Designing a minibinder against the adaptor protein ClpS

A phenylalanine stands where a loop of the target runs into a helix, offering a binder both an aromatic ring and a backbone to pair with. The target was the ATP-dependent Clp protease adaptor ClpS from Planctomycetota, possibly just one domain of it, and the binder had 78 residues. Every structure and outcome described here was computed, and none was measured.

Target sequence: MSDNAQKGSQQVDTRTEVAVATAPAPEQVEPRHLPQYRVILHNDDNNTFEHVILTIIQLTTLNETDAVQRTIEAHETGCALLLVTHKERAELYVEQFQSASLTVTIEPVE

Starting binder sequence: SLEEMMKYLREKLRELQRVASSGDEDEIIRLFREFLRLIEEIKRMPGISEEIRRQVERAERVVMELMRKVLRGSRWSQ

The two are predicted to dock like this:
């Protein structure tokens, strides 16, 4: 790539890798199988139960019973799995929850 | 058996309703989790009649409304 104005910073290259921004999922060897990511909600000391529950209902397809269960689980254990989906959607959840002042992380399933 | 599980479900609902007026959130949350686990177990049983399913759904709605009242404004801290 000759026009590497990248003086080194267009993420894509030096770490050509392929771009460290990519999530290399080793178990993704089959073309039809999209890599799966867990979307995990983390407890905090700043929000109310009601805010967490309503945010889950607003942002996901979980019903009220499931949202309450996840909220209580995160309260008791520190975190709770909300759902599993493909990477791009999981990353959007991180941003959407962050906009609601909640912390969500993602990790590959395998 | 289904009949025993429905009996336990009704007993847990009554216990949760009594405890909900006490203000002890940790106990209420624990009982609520036990109640939800029982509901899920009943829903997984094959051959649930329409009448049983309606009873379970009604009980679930009662508990969810109760939990909303108990948890209103409560902090999510550990």
């Amino acid at each position: 790539m000759s026009d590497n104005a990248q003086k080194g910073s267009q993420q894509v290259d030096t770490r050509t890798e392929v771009a460290v921004a990519t999530a290399p999922a080793p178990e993704q060897v089959e073309p039809r199988h999209l890599p799966q990511y867990r979307v995990i909600l983390h407890n905090d000391d700043n929000n109310t139960f009601e805010h967490v529950i309503l945010t889950i209902i607003q942002l996901t397809t979980l019903n009220e019973t499931d949202a309450v269960q996840r909220t209580i689980e995160a309260h008791e254990t520190g975190c709770a799995l909300l759902l599993v989906t493909h990477k791009e959607r999981a990353e959007l959840y991180v941003e959407q929850f962050q906009s609601a002042s909640l912390t969500v992380t993602i990790e590959p399933v395998e | 058996s289904l009949e025993e599980m429905m009996k336990y479900l009704r007993e847990k609902l009554r216990e949760l309703q009594r405890v909900a007026s006490s203000g002890d959130e940790d106990e209420i949350i624990r009982l609520f989790r036990e109640f939800l686990r029982l509901i899920e177990e009943i829903k997984r049983m094959p051959g649930i009649s329409e009448e049983i399913r309606r009873q379970v759904e009604r009980a679930e709605r009662v508990v969810m409304e109760l939990m909303r009242k108990v948890l209103r404004g409560s902090r999510w801290s550990q």

That phenylalanine was target Phe49, initially touched by binder Ile29, Leu71, Ser74 and Trp76. The binder's second and third helices lay against the target's helical surface, including Glu64, Thr65, Val68 and Ile72, while its tail reached the target loop from Asn43 to Thr48. Each candidate was made from the working design, the best so far, and compared with it.

The first candidate changed binder Arg33 to Lys, and predicted binding was unchanged. Lysine, also long and positive, kept arginine's contact with target Ile72 and its salt bridge to target Glu76. The starting binder remained the working design.

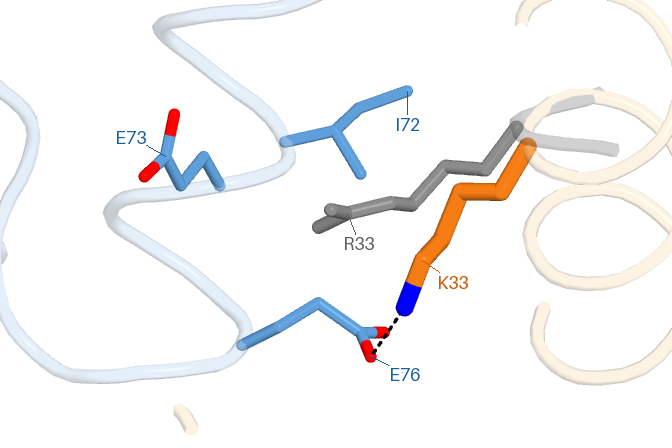
Arg33 to Lys near target Ile72, Glu73 and Glu76, with the old side chain gray, the new one orange and target residues blue. Here and below, any dashes link polar atoms that lie close in one sampled model; a bond that most other predictions lack is treated as absent in the text.

Binder Leu71 to His, together with Trp76 to Ser, was predicted to be damaging and was dropped. Leucine had rested on target Phe49. The tail's tryptophan had nestled among target residues including Leu41, Phe49, Val52, His75 and Leu102, hydrogen bonding to Asn43, Asn47, Thr71 and His75. The candidate could not be placed reliably on the target. Serine would probably leave that pocket largely empty, although the two substitutions were not separated.

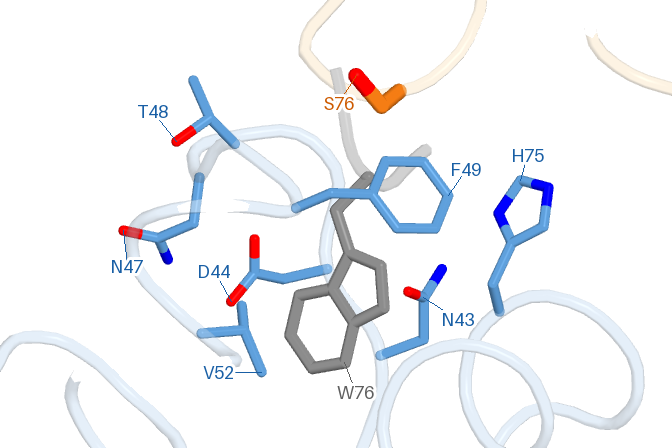
Trp76 to Ser, laid onto the earlier pose, with target Asn43, Asp44, Phe49, Val52 and His75 among the residues shown.

With Ser77 to Gly in the binder's tail, predicted binding was improved. Serine had touched target Asp45 and bonded through its backbone to target His75, whereas glycine made a backbone-to-backbone hydrogen bond with target Asp44. Glycine's conformational freedom may have let the tail follow the target loop more closely. Gly77 entered the working design.

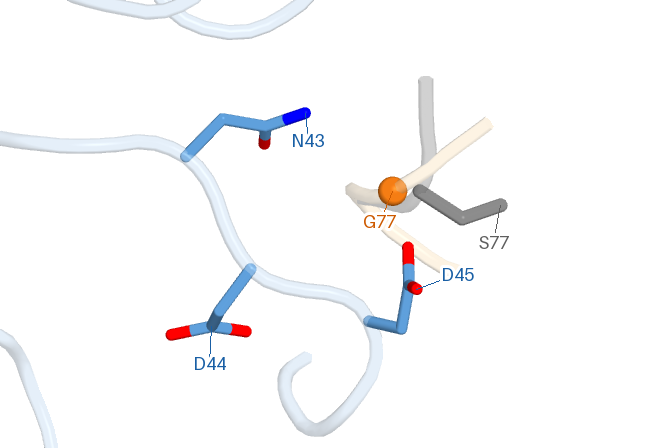
Ser77 to Gly beside target Asn43, Asp44 and Asp45.

Changing the neighboring tail residue Arg75 to Lys reduced predicted binding, so arginine stayed. Arginine had only grazed the target around Asp45 and Asn47, while lysine hydrogen bonded to the backbone of target Asn46. Elsewhere, binder Glu40 came near the like-charged target Asp66, but the contacts gave no clear explanation.

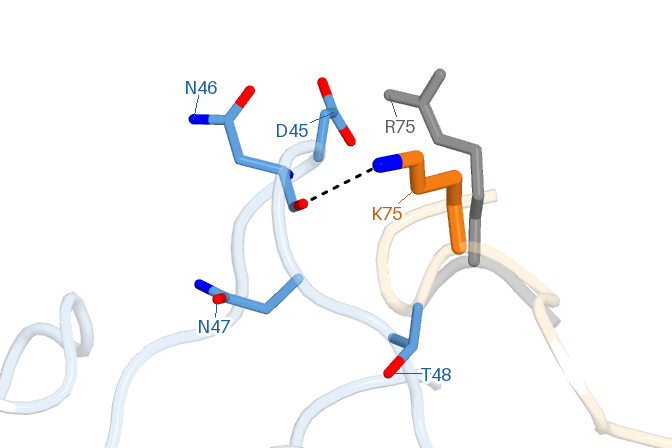
Arg75 to Lys beside target Asp45, Asn46, Asn47 and Thr48.

Ser74 to Val, also in the tail, was predicted to be advantageous and was kept. Both residues touched target Phe49 and paired with its backbone, but valine plausibly offered the ring a better nonpolar partner. Binder Trp76 also shifted, gaining hydrogen bonds to target Asp44 and losing its bond to target Thr71.

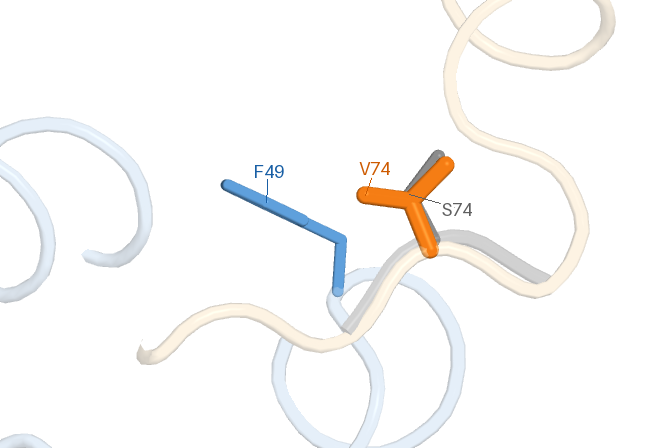
Ser74 to Val next to target Phe49.

The next candidate combined binder Glu40 to Pro with Leu71 to Ser; predicted binding was greatly reduced, and it was discarded. Glutamate, in the second helix, had hydrogen bonded to target Gln69 despite the nearby Asp66, and leucine had covered target Phe49. No dependable arrangement of the complex emerged. Proline can disrupt a helix and serine offers little nonpolar surface, so either could have been responsible.

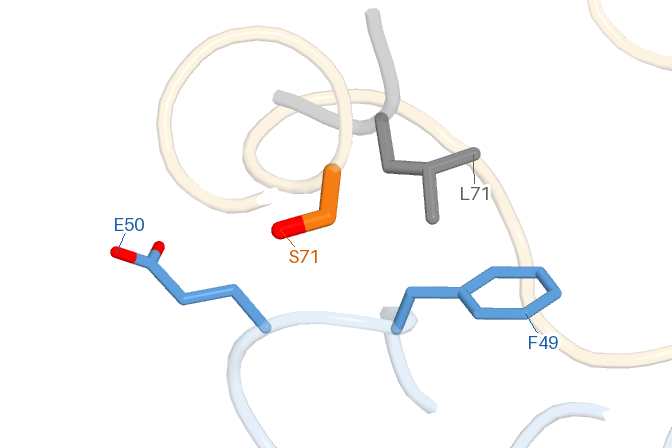
Leu71 to Ser near target Phe49 and Glu50.

Binder Met64 to Val with Gln78 to Asn improved predicted binding, and both were carried forward. In the third helix, the shorter valine kept methionine's contacts with target Glu64 and Thr65 but no longer reached Val68. Binder Arg68 now lay against target Ile53, Glu64 and Val68, perhaps using the freed space. At the tail's end, asparagine hydrogen bonded to target His75, which glutamine had only brushed. Neither substitution could be credited alone.

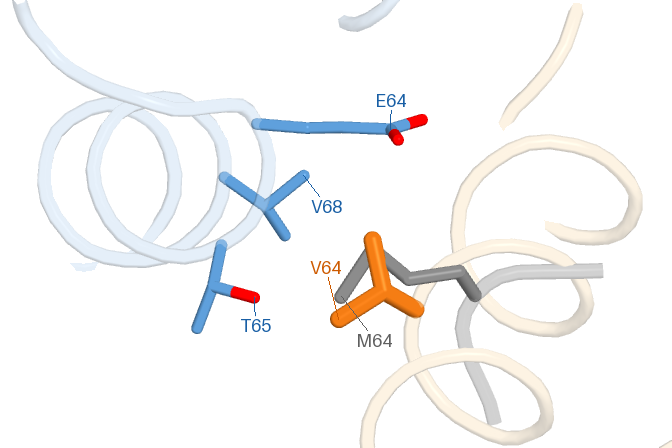
Met64 to Val facing target Glu64, Thr65 and Val68.

Ile52 to Val, in the binder's third helix, was predicted to be tolerated but was not adopted. Neither side chain made lasting contact with the target. A salt bridge between binder Arg72 and target Glu50 disappeared without evident cost.

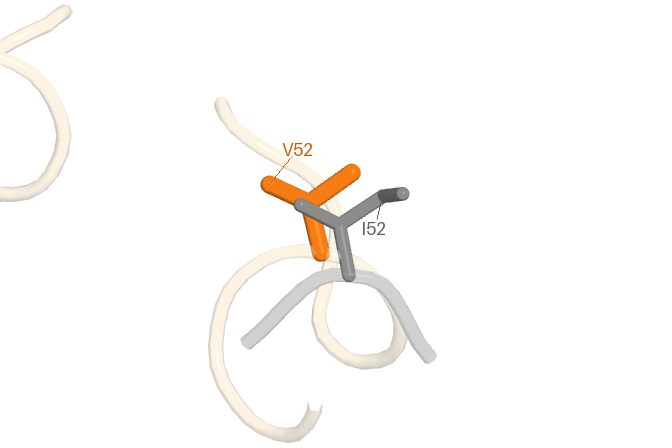
Ile52 to Val, with no target residue close enough to draw.

Pairing binder Lys12 to Leu with Arg75 to Met was predicted to be advantageous, and both joined the working design. Position 12, in the first helix, stayed clear of the target. At position 75, arginine had by now been bonding to the backbone of target Asn46; methionine instead lay against target Asn46 and Asn47. Either this contact or an effect of leucine within the binder might have helped.

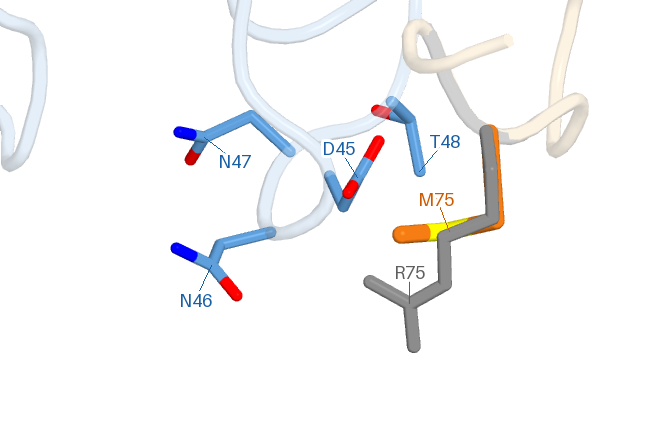
Arg75 to Met alongside target Asp45, Asn46, Asn47 and Thr48.

When binder Glu60 to His was combined with Gly77 to His, predicted binding was sharply reduced, and neither was kept. His60, in the third helix, still touched target Thr65 but lacked glutamate's hydrogen bond to it. His77 gave up the backbone bond to target Asp44 and returned to serine's earlier contacts with target Asp45 and His75. Binder Arg68 also lost target Glu50 and Ile53. The result fitted a preference for glycine at 77 without isolating it.

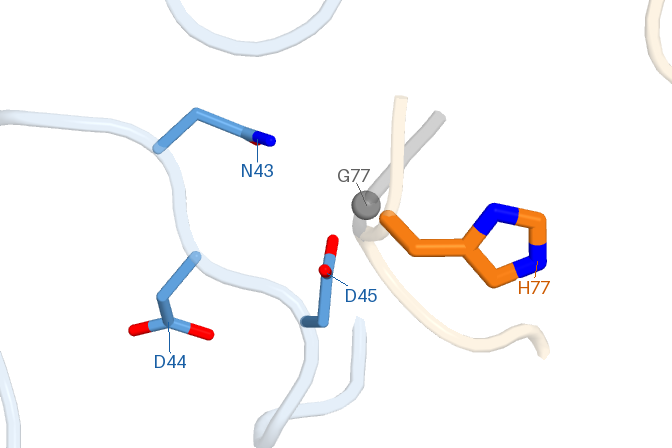
Gly77 to His beside target Asn43, Asp44 and Asp45.

Predicted binding was unchanged by Asn78 to His at the binder's tip, and asparagine stayed. It had hydrogen bonded to both the side chain and backbone of target His75, whereas histidine merely skimmed target Asn43, Asp45 and His75. Those terminal bonds therefore seemed dispensable.

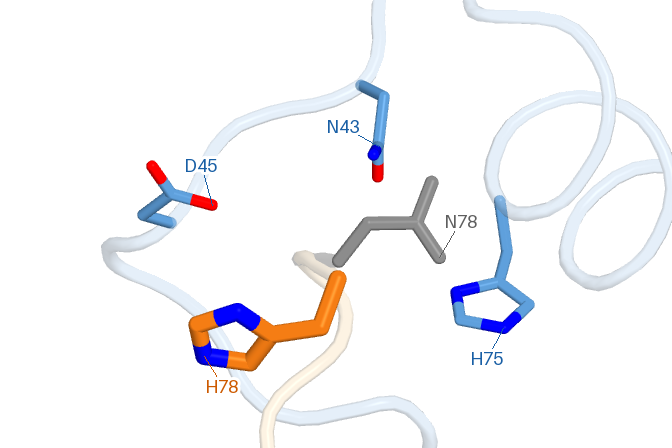
Asn78 to His near target Asn43, Asp45 and His75.

Binder Met75 to Lys was predicted to be tolerated, leaving the working design as it was. Lysine kept the contact with target Asn46 and traded Asn47 for Thr48, while binder Trp76 rearranged some hydrogen bonds. Lysine had fared worse than arginine earlier yet matched methionine here, so the surrounding sequence may have mattered, and methionine's share in the earlier gain remained doubtful.

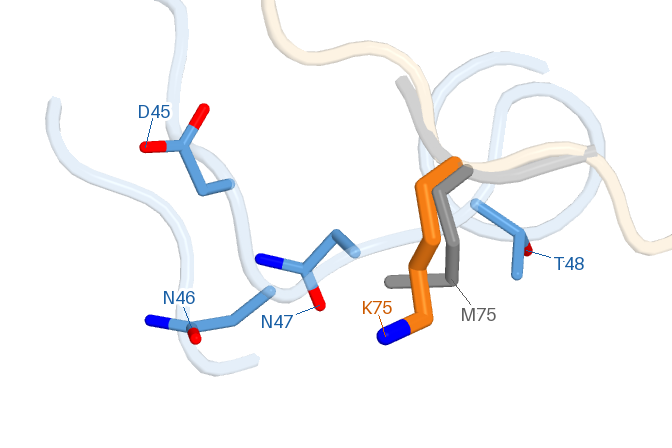
Met75 to Lys beside target Asp45, Asn46, Asn47 and Thr48.

Arg68 to Gln, in the binder's third helix, also left predicted binding unchanged and was set aside. Arginine had formed salt bridges with target Glu50 and Glu64 and leaned on Ile53 and Val68; glutamine had only glancing contacts there. Exposed salt bridges compete with water, which may explain why they seemed to add so little.

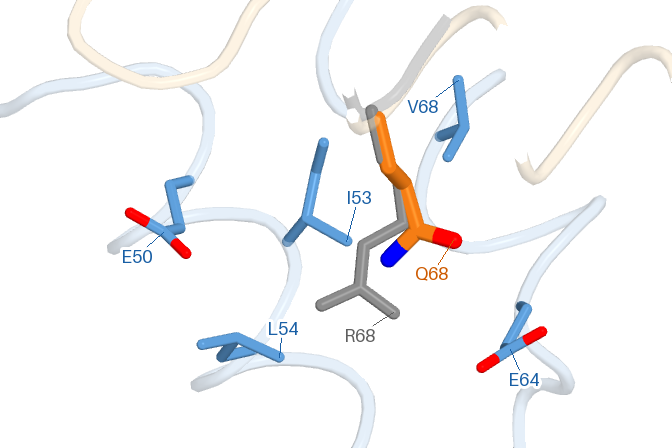
Arg68 to Gln among target Glu50, Ile53, Leu54, Glu64 and Val68.

A candidate with binder Arg68 to His and Met75 to Ser was predicted to be tolerated, and the working design stood. Histidine lost the salt bridges and scarcely reached target Ile53 and Glu64, while serine had only faint contact with the target loop. Binder Met67 gained contact with target Val68, possibly compensating. Both positions appeared permissive.

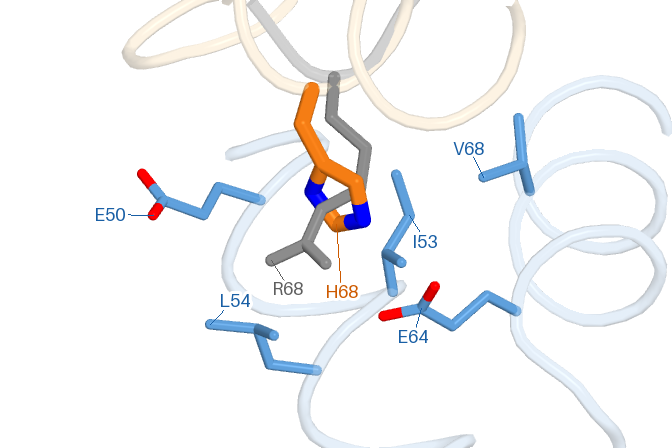
Arg68 to His near target Glu50, Ile53, Leu54, Glu64 and Val68.

Binder Leu71 to Ile was predicted to be severely damaging and was rejected. Both isomers touched target Phe49, but binder Arg68 lost target Glu50 and Ile53, and binder Glu40 and Glu65 approached the like-charged target Asp66 and Glu64, respectively. Isoleucine branches nearer the backbone than leucine, which may have altered how the third helix sat on the target.

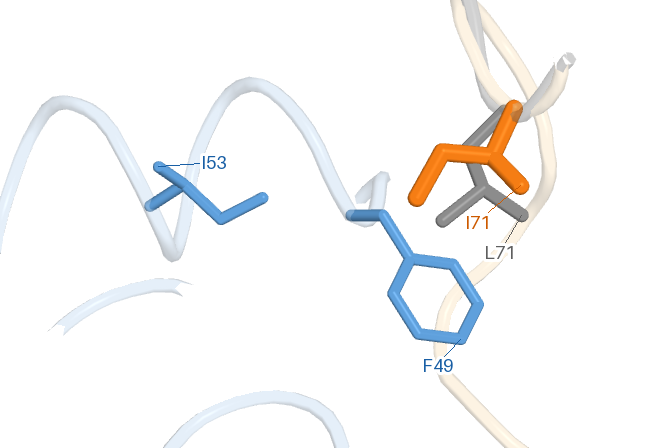
Leu71 to Ile near target Phe49 and Ile53, with the old binder laid onto the new pose.

For Arg72 to Lys, just beyond the binder's third helix, predicted binding was unchanged, and arginine was retained. Lysine rested against target Glu50, which arginine had hardly reached, while binder Asn78 lost a hydrogen bond to target His75. Either positive side chain seemed acceptable near this acidic residue.

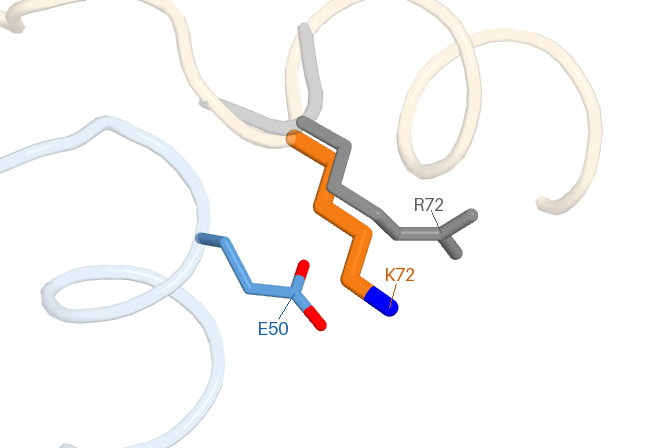
Arg72 to Lys next to target Glu50.

Binder Leu71 to Val greatly reduced predicted binding, so leucine remained. Valine still touched target Phe49, and binder Arg68 again lost target Ile53. That loss alone was an unlikely cause, since Arg68 had been replaceable. Valine shares isoleucine's early branch, suggesting that the site needed leucine's shape and reach as well as its nonpolar character.

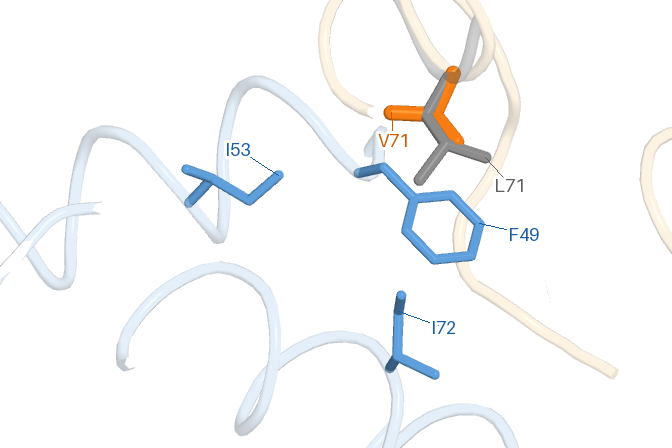
Leu71 to Val near target Phe49, Ile53 and Ile72.

Leu36 to Met, in the binder's second helix, improved predicted binding and was adopted. Both residues lay against target Gln69. Binder Ile29 moved from target Ile72 to Glu76, and binder Arg33 lost its salt bridge to the latter. Flexible methionine may have let the helix settle better, though the contacts did not establish why.

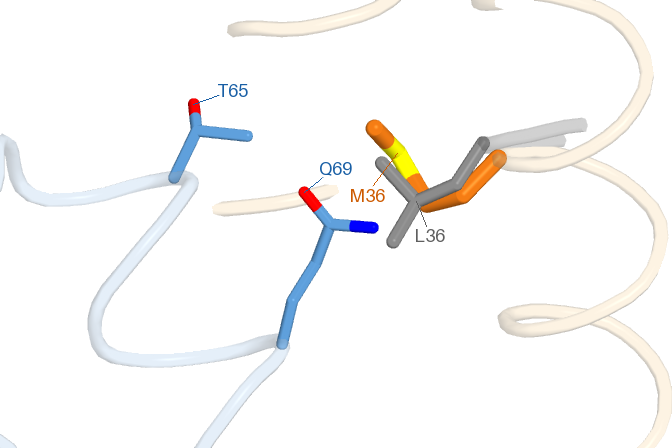
Leu36 to Met facing target Thr65 and Gln69.

This candidate was the best overall, with a confidently modelled interface and predicted binding greatly improved over the start. It carried Leu12, Met36, Val64, Val74, Met75, Gly77 and Asn78.

Final binder sequence: SLEEMMKYLRELLRELQRVASSGDEDEIIRLFREFMRLIEEIKRMPGISEEIRRQVERAERVVVELMRKVLRGVMWGN

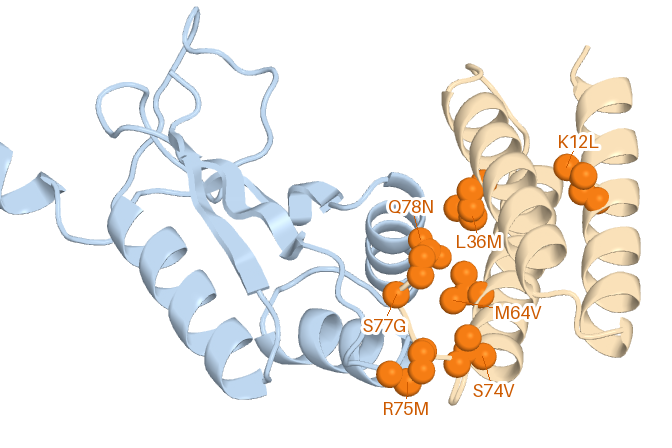
The final complex, with the target pale blue, the binder pale orange and side chains that differ from the start as orange spheres.

The predictions favored a binder built around target Phe49 and the adjoining pocket. Binder Trp76 filled that pocket, although its contribution was never tested alone. Phe49 was best served by leucine at binder position 71 and a small nonpolar valine at 74, while glycine at 77 allowed backbone pairing with target Asp44. Along the target's helices, the favored design placed Phe32 against target Val68 and Ile72, Met36 against target Gln69, and Val64 and the hydrogen-bonding Glu60 against target Thr65; of these, only Met36 was tested singly.

Binder positions 33, 52, 68, 72 and 78 accepted the alternatives tried, and position 75 varied with context, so the salt bridges appeared secondary. The predictions argued most clearly against isoleucine or valine at 71. They also disfavored, though only in paired substitutions, polar residues at 71, serine at 76, proline at 40 and histidine at 60 and 77.